# Nanobody mutants against a Rhodospirillales bleomycin resistance protein

The target is the bleomycin resistance protein from Rhodospirillales.

Target sequence: MARILSLRAELPSPDLDLSLPFYERLGFQVEGRHGDGFALLEREGWILHLWRTDDPALCRASSVYLQVDDVDGFHAAALAAGVKPFRGPPADRSWGMREVYYLDPAGCLLKVGQDADEDATDRD

Starting nanobody, numbered sequentially: EVQLVESGGGLVQPGGSLRLSCAASGSISNVVAMAWYRQAPGKGRELVAGIMFGDALHYADSVKGRFTISRDNAKNTLYLQMNSLRPEDTAVYYCAFDFDDEDRERIKTYWGQGTLVTVSS

This is the structural model for those sequences.
Amino acid sequence: MARILSLRAELPSPDLDLSLPFYERLGFQVEGRHGDGFALLEREGWILHLWRTDDPALCRASSVYLQVDDVDGFHAAALAAGVKPFRGPPADRSWGMREVYYLDPAGCLLKVGQDADEDATDRD
Amino acid sequence: EVQLVESGGGLVQPGGSLRLSCAASGSISNVVAMAWYRQAPGKGRELVAGIMFGDALHYADSVKGRFTISRDNAKNTLYLQMNSLRPEDTAVYYCAFDFDDEDRERIKTYWGQGTLVTVSS
Repeated sequence: MARILSLRAELPSPDLDLSLPFYERLGFQVEGRHGDGFALLEREGWILHLWRTDDPALCRASSVYLQVDDVDGFHAAALAAGVKPFRGPPADRSWGMREVYYLDPAGCLLKVGQDADEDATDRD
Repeated sequence: EVQLVESGGGLVQPGGSLRLSCAASGSISNVVAMAWYRQAPGKGRELVAGIMFGDALHYADSVKGRFTISRDNAKNTLYLQMNSLRPEDTAVYYCAFDFDDEDRERIKTYWGQGTLVTVSS
């Protein structure tokens, strides 16, 4: 049986020079770039692709979820790098996660979250 | 919600200048980004310049050094100053405001009706 070896997010951008600095401020490294059409970003072994599109609606409709071990620490580091959260600082949500959101310059939504403490104790 | 009306387009000779305006009616307190796009006949819509989330300025390579995006918050107006115009800049120019749609967890984009810029000798 074939094994899945990785899963990668692919996010659109109308201009890679618009989007790349945002992810670099969040600690991603640019590991490859093909002209103005494609870029490969990496953080902690996780791969994110950016791809060029003329369709801005795809950018506004796109999202990725980053599950992290410390959402408040992620937020503090983002602020120190000049990246402001979208819709306010980390907060507990009714669905059991503590989350903070970011809007990249293309309009893609980054959701960053961890299990809330009471949900963590209820998981088993 | 928000309605956007572009103005300032027209016919201009190569090397000329135009200033586009985009007036927003309604509240812009939830607007998170503002941009100018253009669409030439038979082509896709391309991003020209933007004031992106966090007030980051962006320009397409084809317009850097010639176009300047700015806004006047007191008048709810976005501007595009276009200098050293070329025939390749001929297009319908659209402003777009990205609005935080809290109910949908998505960004909602409002578009103007467009203003035609023709650069012709």

All structures and effects on binding described here are computed, and none is measured.

Mutant 1. D100E+R106K, both in CDR3, falls far behind the starting design in the prediction. Originally, binder D100 lies against target F86 and forms a salt bridge with R87, while binder R106 only grazes R87. Both mutations preserve charge, yet the mutant has no reliable docked position. Side-chain length or shape may matter, but the two effects cannot be separated.

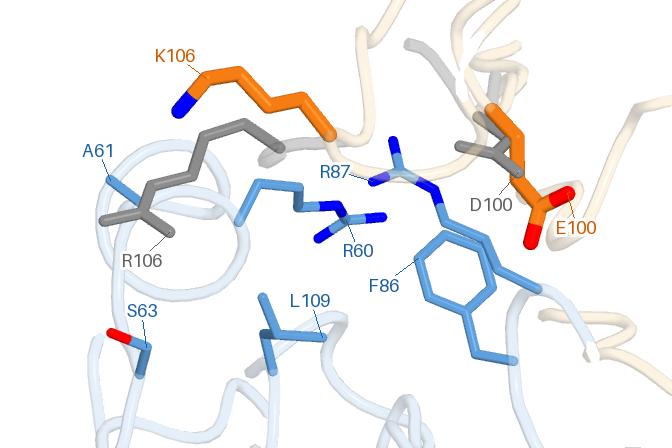
D100E+R106K laid onto the earlier pose near target R60, F86 and R87, with old side chains gray, new ones orange and target residues blue. The close-ups each come from a single predicted structure, whose polar contacts are dashed; the text counts only contacts that most of the models share.

Mutant 2. D98N, in CDR3, underperforms the starting design in silico by a wide margin. Binder D98 makes a salt bridge with target R60, and with asparagine the complex cannot be placed with confidence. The two side chains are nearly the same size, which points to the lost negative charge as the cause.

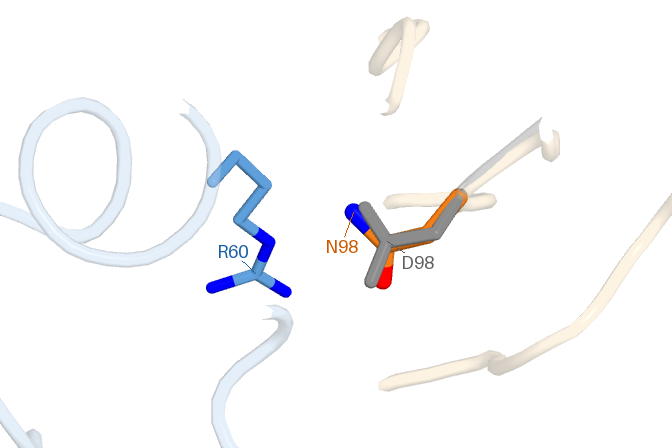
D98N laid onto the earlier pose beside target R60.

Mutant 3. G54Q+E102Y comes out far ahead in the prediction and becomes the best design so far. In CDR2, G54 has no stable contact, whereas Q54 rests on target F22 and hydrogen-bonds to the backbone of K84 and L103. In CDR3, E102 lies against target R87, which the new tyrosine hardly reaches. Binder F53 also trades target P85 and F86 for R60, P105 and A106, and binder M52 leaves P105. Glutamine's reach and polar tip offer a plausible explanation, although neither mutation is tested alone.

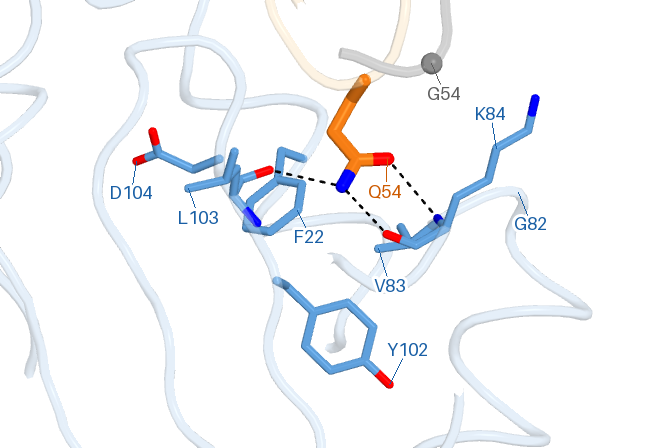
G54Q with target residues including F22, K84 and L103.

Mutant 4. F53D+I107V is much inferior by the score to mutant 3. Before the change, F53 in CDR2 covers target R60, L103, P105, A106 and G107, and I107 in CDR3 touches R60, F86 and L103. Afterwards, no dependable pose emerges. Trading an aromatic ring for a charge and shortening the isoleucine probably strips nonpolar cover from around target L103.

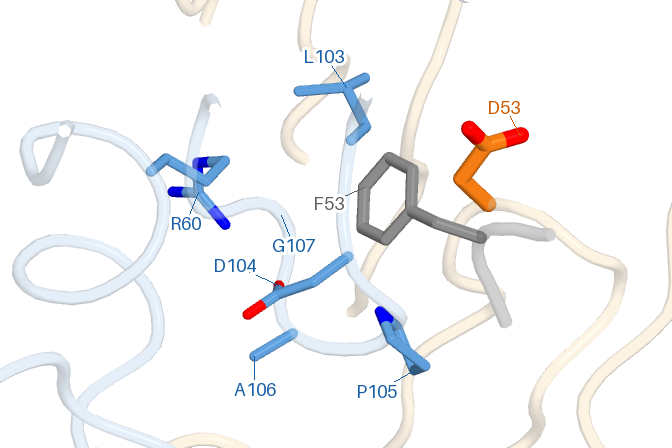
F53D with target R60 and L103 through G107.

Mutant 5. D98L greatly underperforms the best design so far in silico. Leucine cannot replace the salt bridge from binder D98 to target R60, and the docking becomes uncertain. As with asparagine, the likely problem is a neutral side chain facing the arginine.

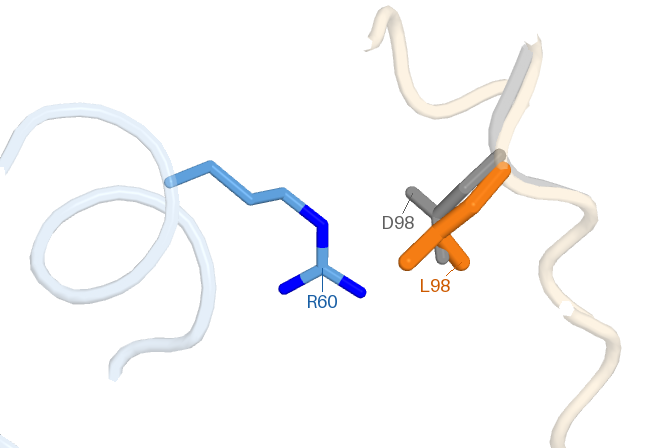
D98L laid onto the earlier pose next to target R60.

Mutant 6. With D98E+E105I, both in CDR3, the design lands far behind mutant 3 in the prediction. Beforehand, binder D98 pairs with target R60 and binder E105 just brushes R87; the mutant has no trustworthy pose. Glutamate keeps the charge at 98, so its extra length may be unsuitable, but the change at 105 could also be responsible.

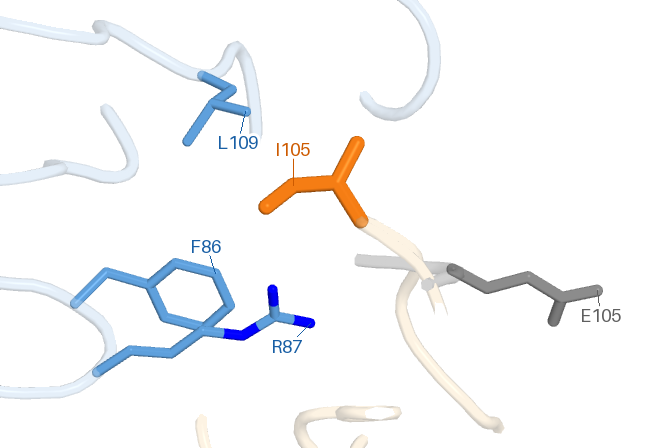
E105I near target F86, R87 and L109.

Mutant 7. I107Y is about level with mutant 3 by the score and is not carried forward. Tyrosine retains the isoleucine's contacts with target R60, F86 and L103, and also reaches G107, hydrogen-bonding to its backbone. The backbone of binder R106 gains a hydrogen bond to target R87, while binder F53 loses its packing on R60 and D100 its packing on R87. The site seems to have room for a ring, with gains and losses roughly cancelling.

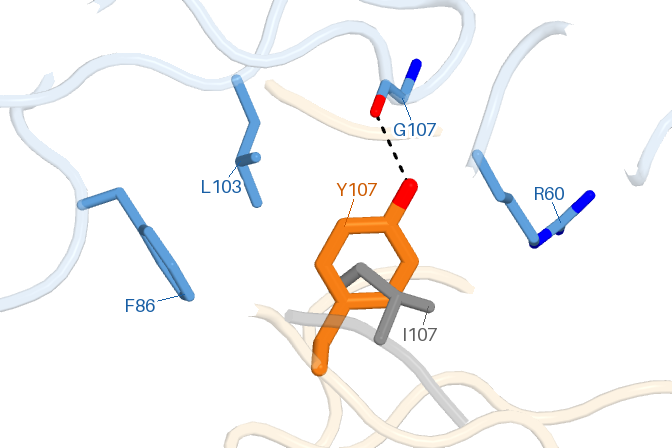
I107Y with target R60, F86, L103 and G107.

Mutant 8. F53L+D101S is far inferior to mutant 3 by the score. Leucine in CDR2 still touches target L103 and P105 but gives up R60, A106 and G107. In CDR3, the backbone hydrogen bond from D101 to target R87 dwindles to a marginal contact with serine. Binder D103 picks up a backbone hydrogen bond to R87 and binder R106 meets F86, while framework W111 leaves target P56. The smaller footprint at 53 may hurt, though either mutation could account for the drop.

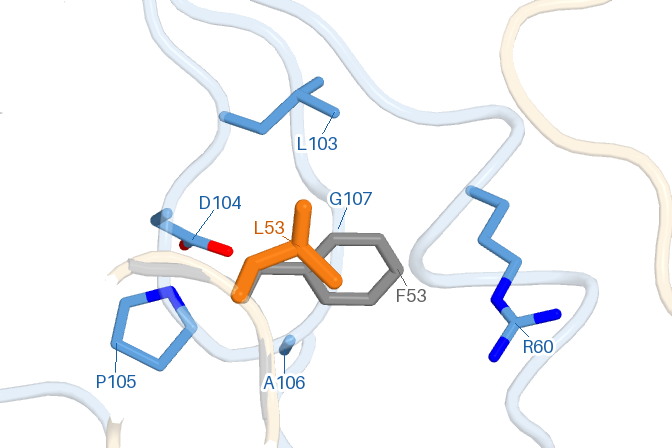
F53L with target R60 and L103 through G107.

Mutant 9. A33S, in CDR1, outperforms mutant 3 in silico and is the new best design so far, retaining G54Q+E102Y. Neither alanine nor serine makes a lasting contact with the target. Elsewhere, binder T109 settles against target R60 as binder F53 moves off it. The effect may be indirect, and the contacts do not clearly explain it.

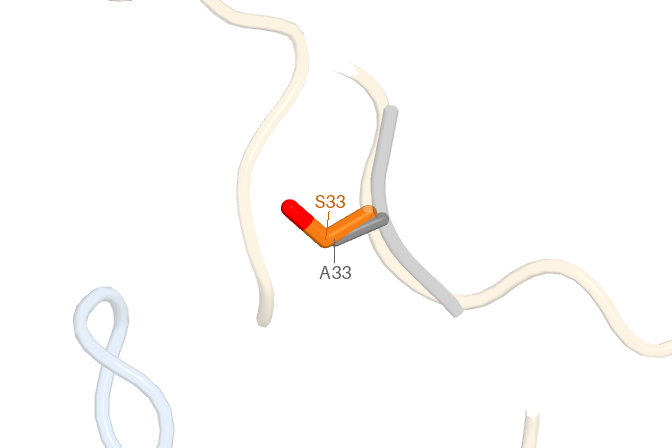
A33S, with no target residue close enough to be drawn.

Mutant 10. F53T+R106E trails far behind mutant 9 in the prediction. In the parent, binder F53 covers target L103, P105, A106 and G107 and shares a backbone-to-backbone hydrogen bond with P105. Threonine keeps only L103 and bonds to the backbone of target D104. In CDR3, R106 hydrogen-bonds to the backbone of target R60 and S62 and lies against A61 and L109, whereas glutamate merely skims R87. Its carboxylate cannot donate hydrogen bonds to backbone carbonyls as arginine can, so both mutations plausibly contribute.

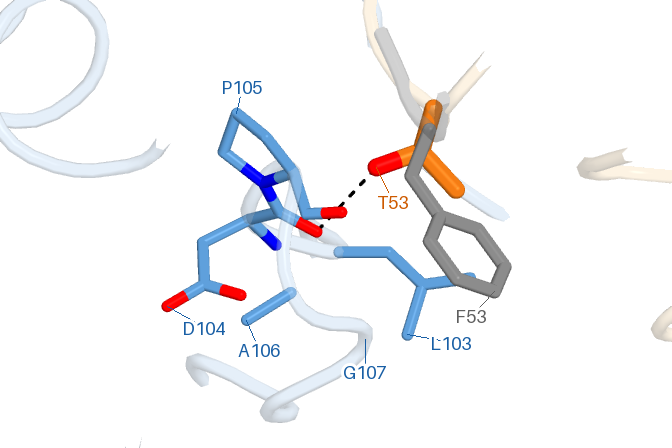
F53T with target L103 through G107.

Mutant 11. F53D, now on its own, heavily underperforms mutant 9 in silico. Aspartate forms a salt bridge with target R60 and still touches L103 and P105, but it loses A106, G107 and the backbone hydrogen bond to P105. The pose shifts: binder S33 bonds to target R60 and V32 meets L103, while framework L47 leaves target P14. A new ion pair apparently cannot make up for the ring's fit against this largely nonpolar patch.

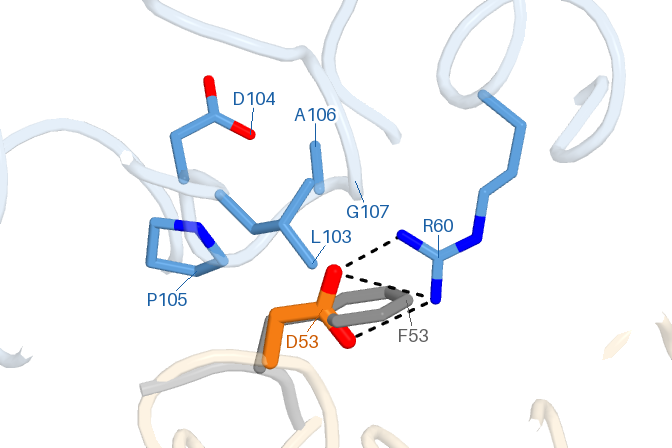
F53D with target R60, L103, P105 and neighbouring residues.

Mutant 12. By the score, D100E alone is greatly inferior to mutant 9. Like the aspartate, glutamate lies against target F86, but the salt bridge to R87 is gone. Framework Y37 and L47 lose target P56 and P14, respectively, and binder F53 loses its backbone hydrogen bond to P105. One extra methylene seems to misplace the charge and unsettle the wider interface, which may also help explain mutant 1.

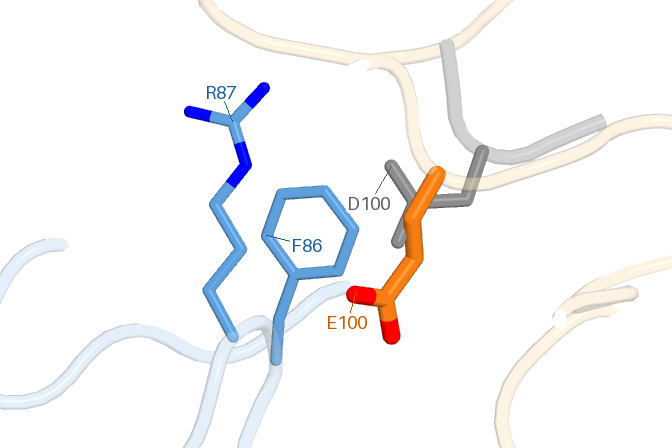
D100E with target F86 and R87.

Mutant 13. D101E comes out behind mutant 9 in the prediction. The backbone of binder D101 hydrogen-bonds to target R87, while E101 is only faintly in contact. Binder R106 loses its bond to the backbone of target S62, and binder I107 leaves R60 as F53 returns to it. Serine at 101 also lost the R87 bond, so aspartate may help hold CDR3 in a suitable shape.

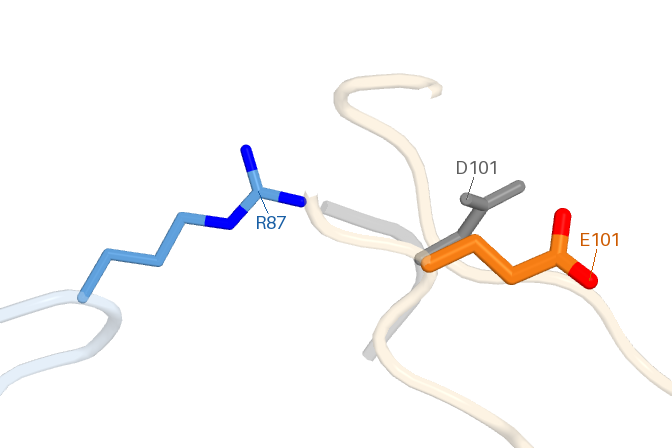
D101E beside target R87.

Mutant 14. I107P is superior by the score to mutant 9 and takes over as the best design so far. In the parent, binder I107 touches only target R60; proline sits against F86 and L103 instead. Binder R106 gains a hydrogen bond to the backbone of target G107, and binder Y102 settles on R87, although E105 loses its backbone bond to R87. Tyrosine also reached F86 and L103 without a gain, in an earlier background, so proline's stiffening of the loop may matter as well as its nonpolar ring.

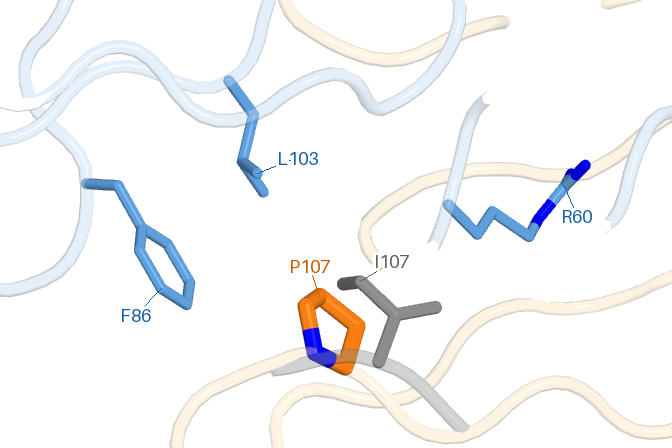
I107P with target R60, F86 and L103.

Mutant 15. F53W severely underperforms mutant 14 in silico. Tryptophan keeps target L103 and P105 and adds F86, but it gives up A106, G107 and the backbone hydrogen bond to P105. Binder D98 also stops packing against target R60. Since the smaller replacements also fared poorly, the site appears to suit phenylalanine's particular shape, and aromatic bulk alone seems insufficient.

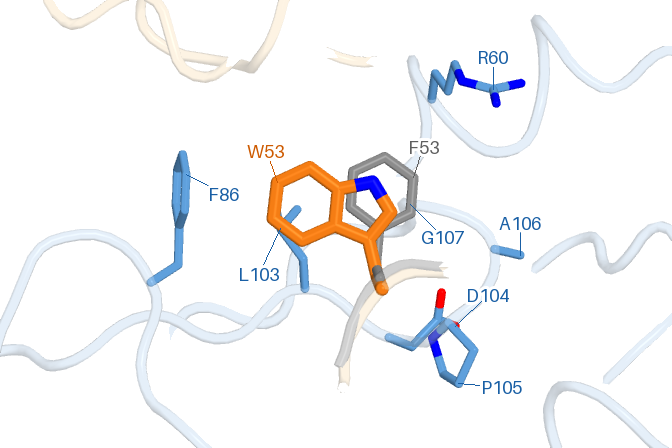
F53W with target R60, F86 and L103 through G107.

Mutant 16. M52F+H58F, both in CDR2, ends up far behind mutant 14 in the prediction. Position 52 touches target L18 with either side chain. Binder H58 lies against target D15, D17 and L18 and hydrogen-bonds to D15; phenylalanine loses that bond and the D17 contact. Binder F53 and R106 also lose their bonds to the backbone of target P105 and G107, respectively. Framework D61 moves away from the like-charged target D17, but the design still suffers. A polar ring probably suits this acidic patch better, though crowding at 52 cannot be excluded.

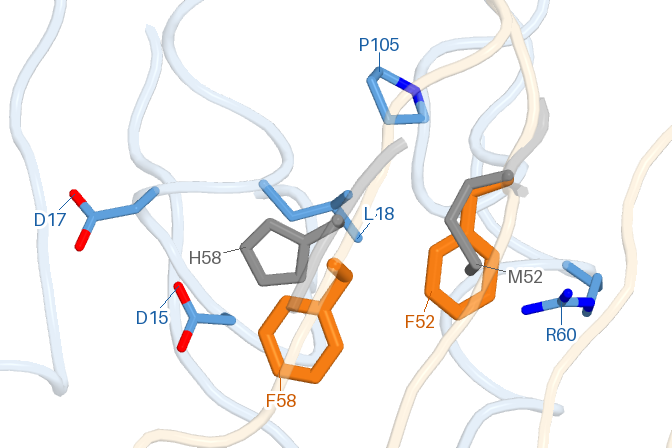
M52F+H58F with target D15, D17, L18, R60 and P105.

The best design overall is mutant 14, which carries A33S+G54Q+E102Y+I107P. It has a confidently modelled interface and comes out far ahead of the starting nanobody in the prediction.

Final sequence: EVQLVESGGGLVQPGGSLRLSCAASGSISNVVSMAWYRQAPGKGRELVAGIMFQDALHYADSVKGRFTISRDNAKNTLYLQMNSLRPEDTAVYYCAFDFDDYDRERPKTYWGQGTLVTVSS

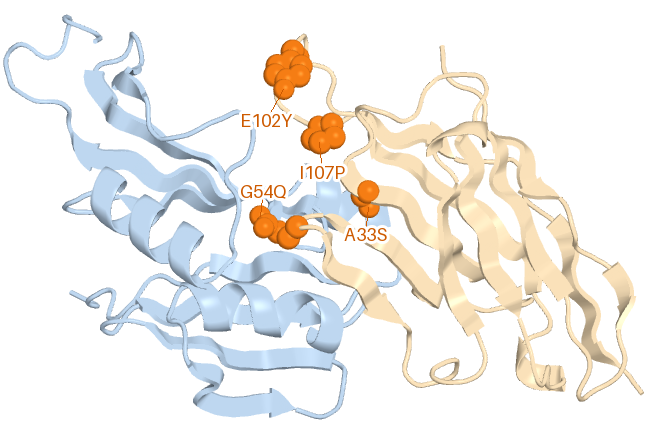
The final complex, with the target pale blue, the binder pale orange and side chains that differ from the start as orange spheres.

Against this target, the predictions favor aspartates at binder positions 98 and 100, paired with target R60 and R87, and another at 101, whose backbone bonds to R87. They favor phenylalanine at binder 53, over target L103 and P105 through G107, and proline at binder 107, against F86 and L103. Serine at binder 33 helps without a steady contact. Binder Q54 and R106, which bond to the target's backbone, H58, which bonds to target D15, and Y102 beside R87 also look worth keeping, although each is tested only alongside another mutation.

The predictions disfavor removing the charge at binder 98, lengthening the aspartates at 100 or 101, and putting a charged, smaller or bulkier side chain at 53. Fit appears to count as much as chemical class, since even mutations that preserve charge or aromatic character can sharply weaken predicted binding.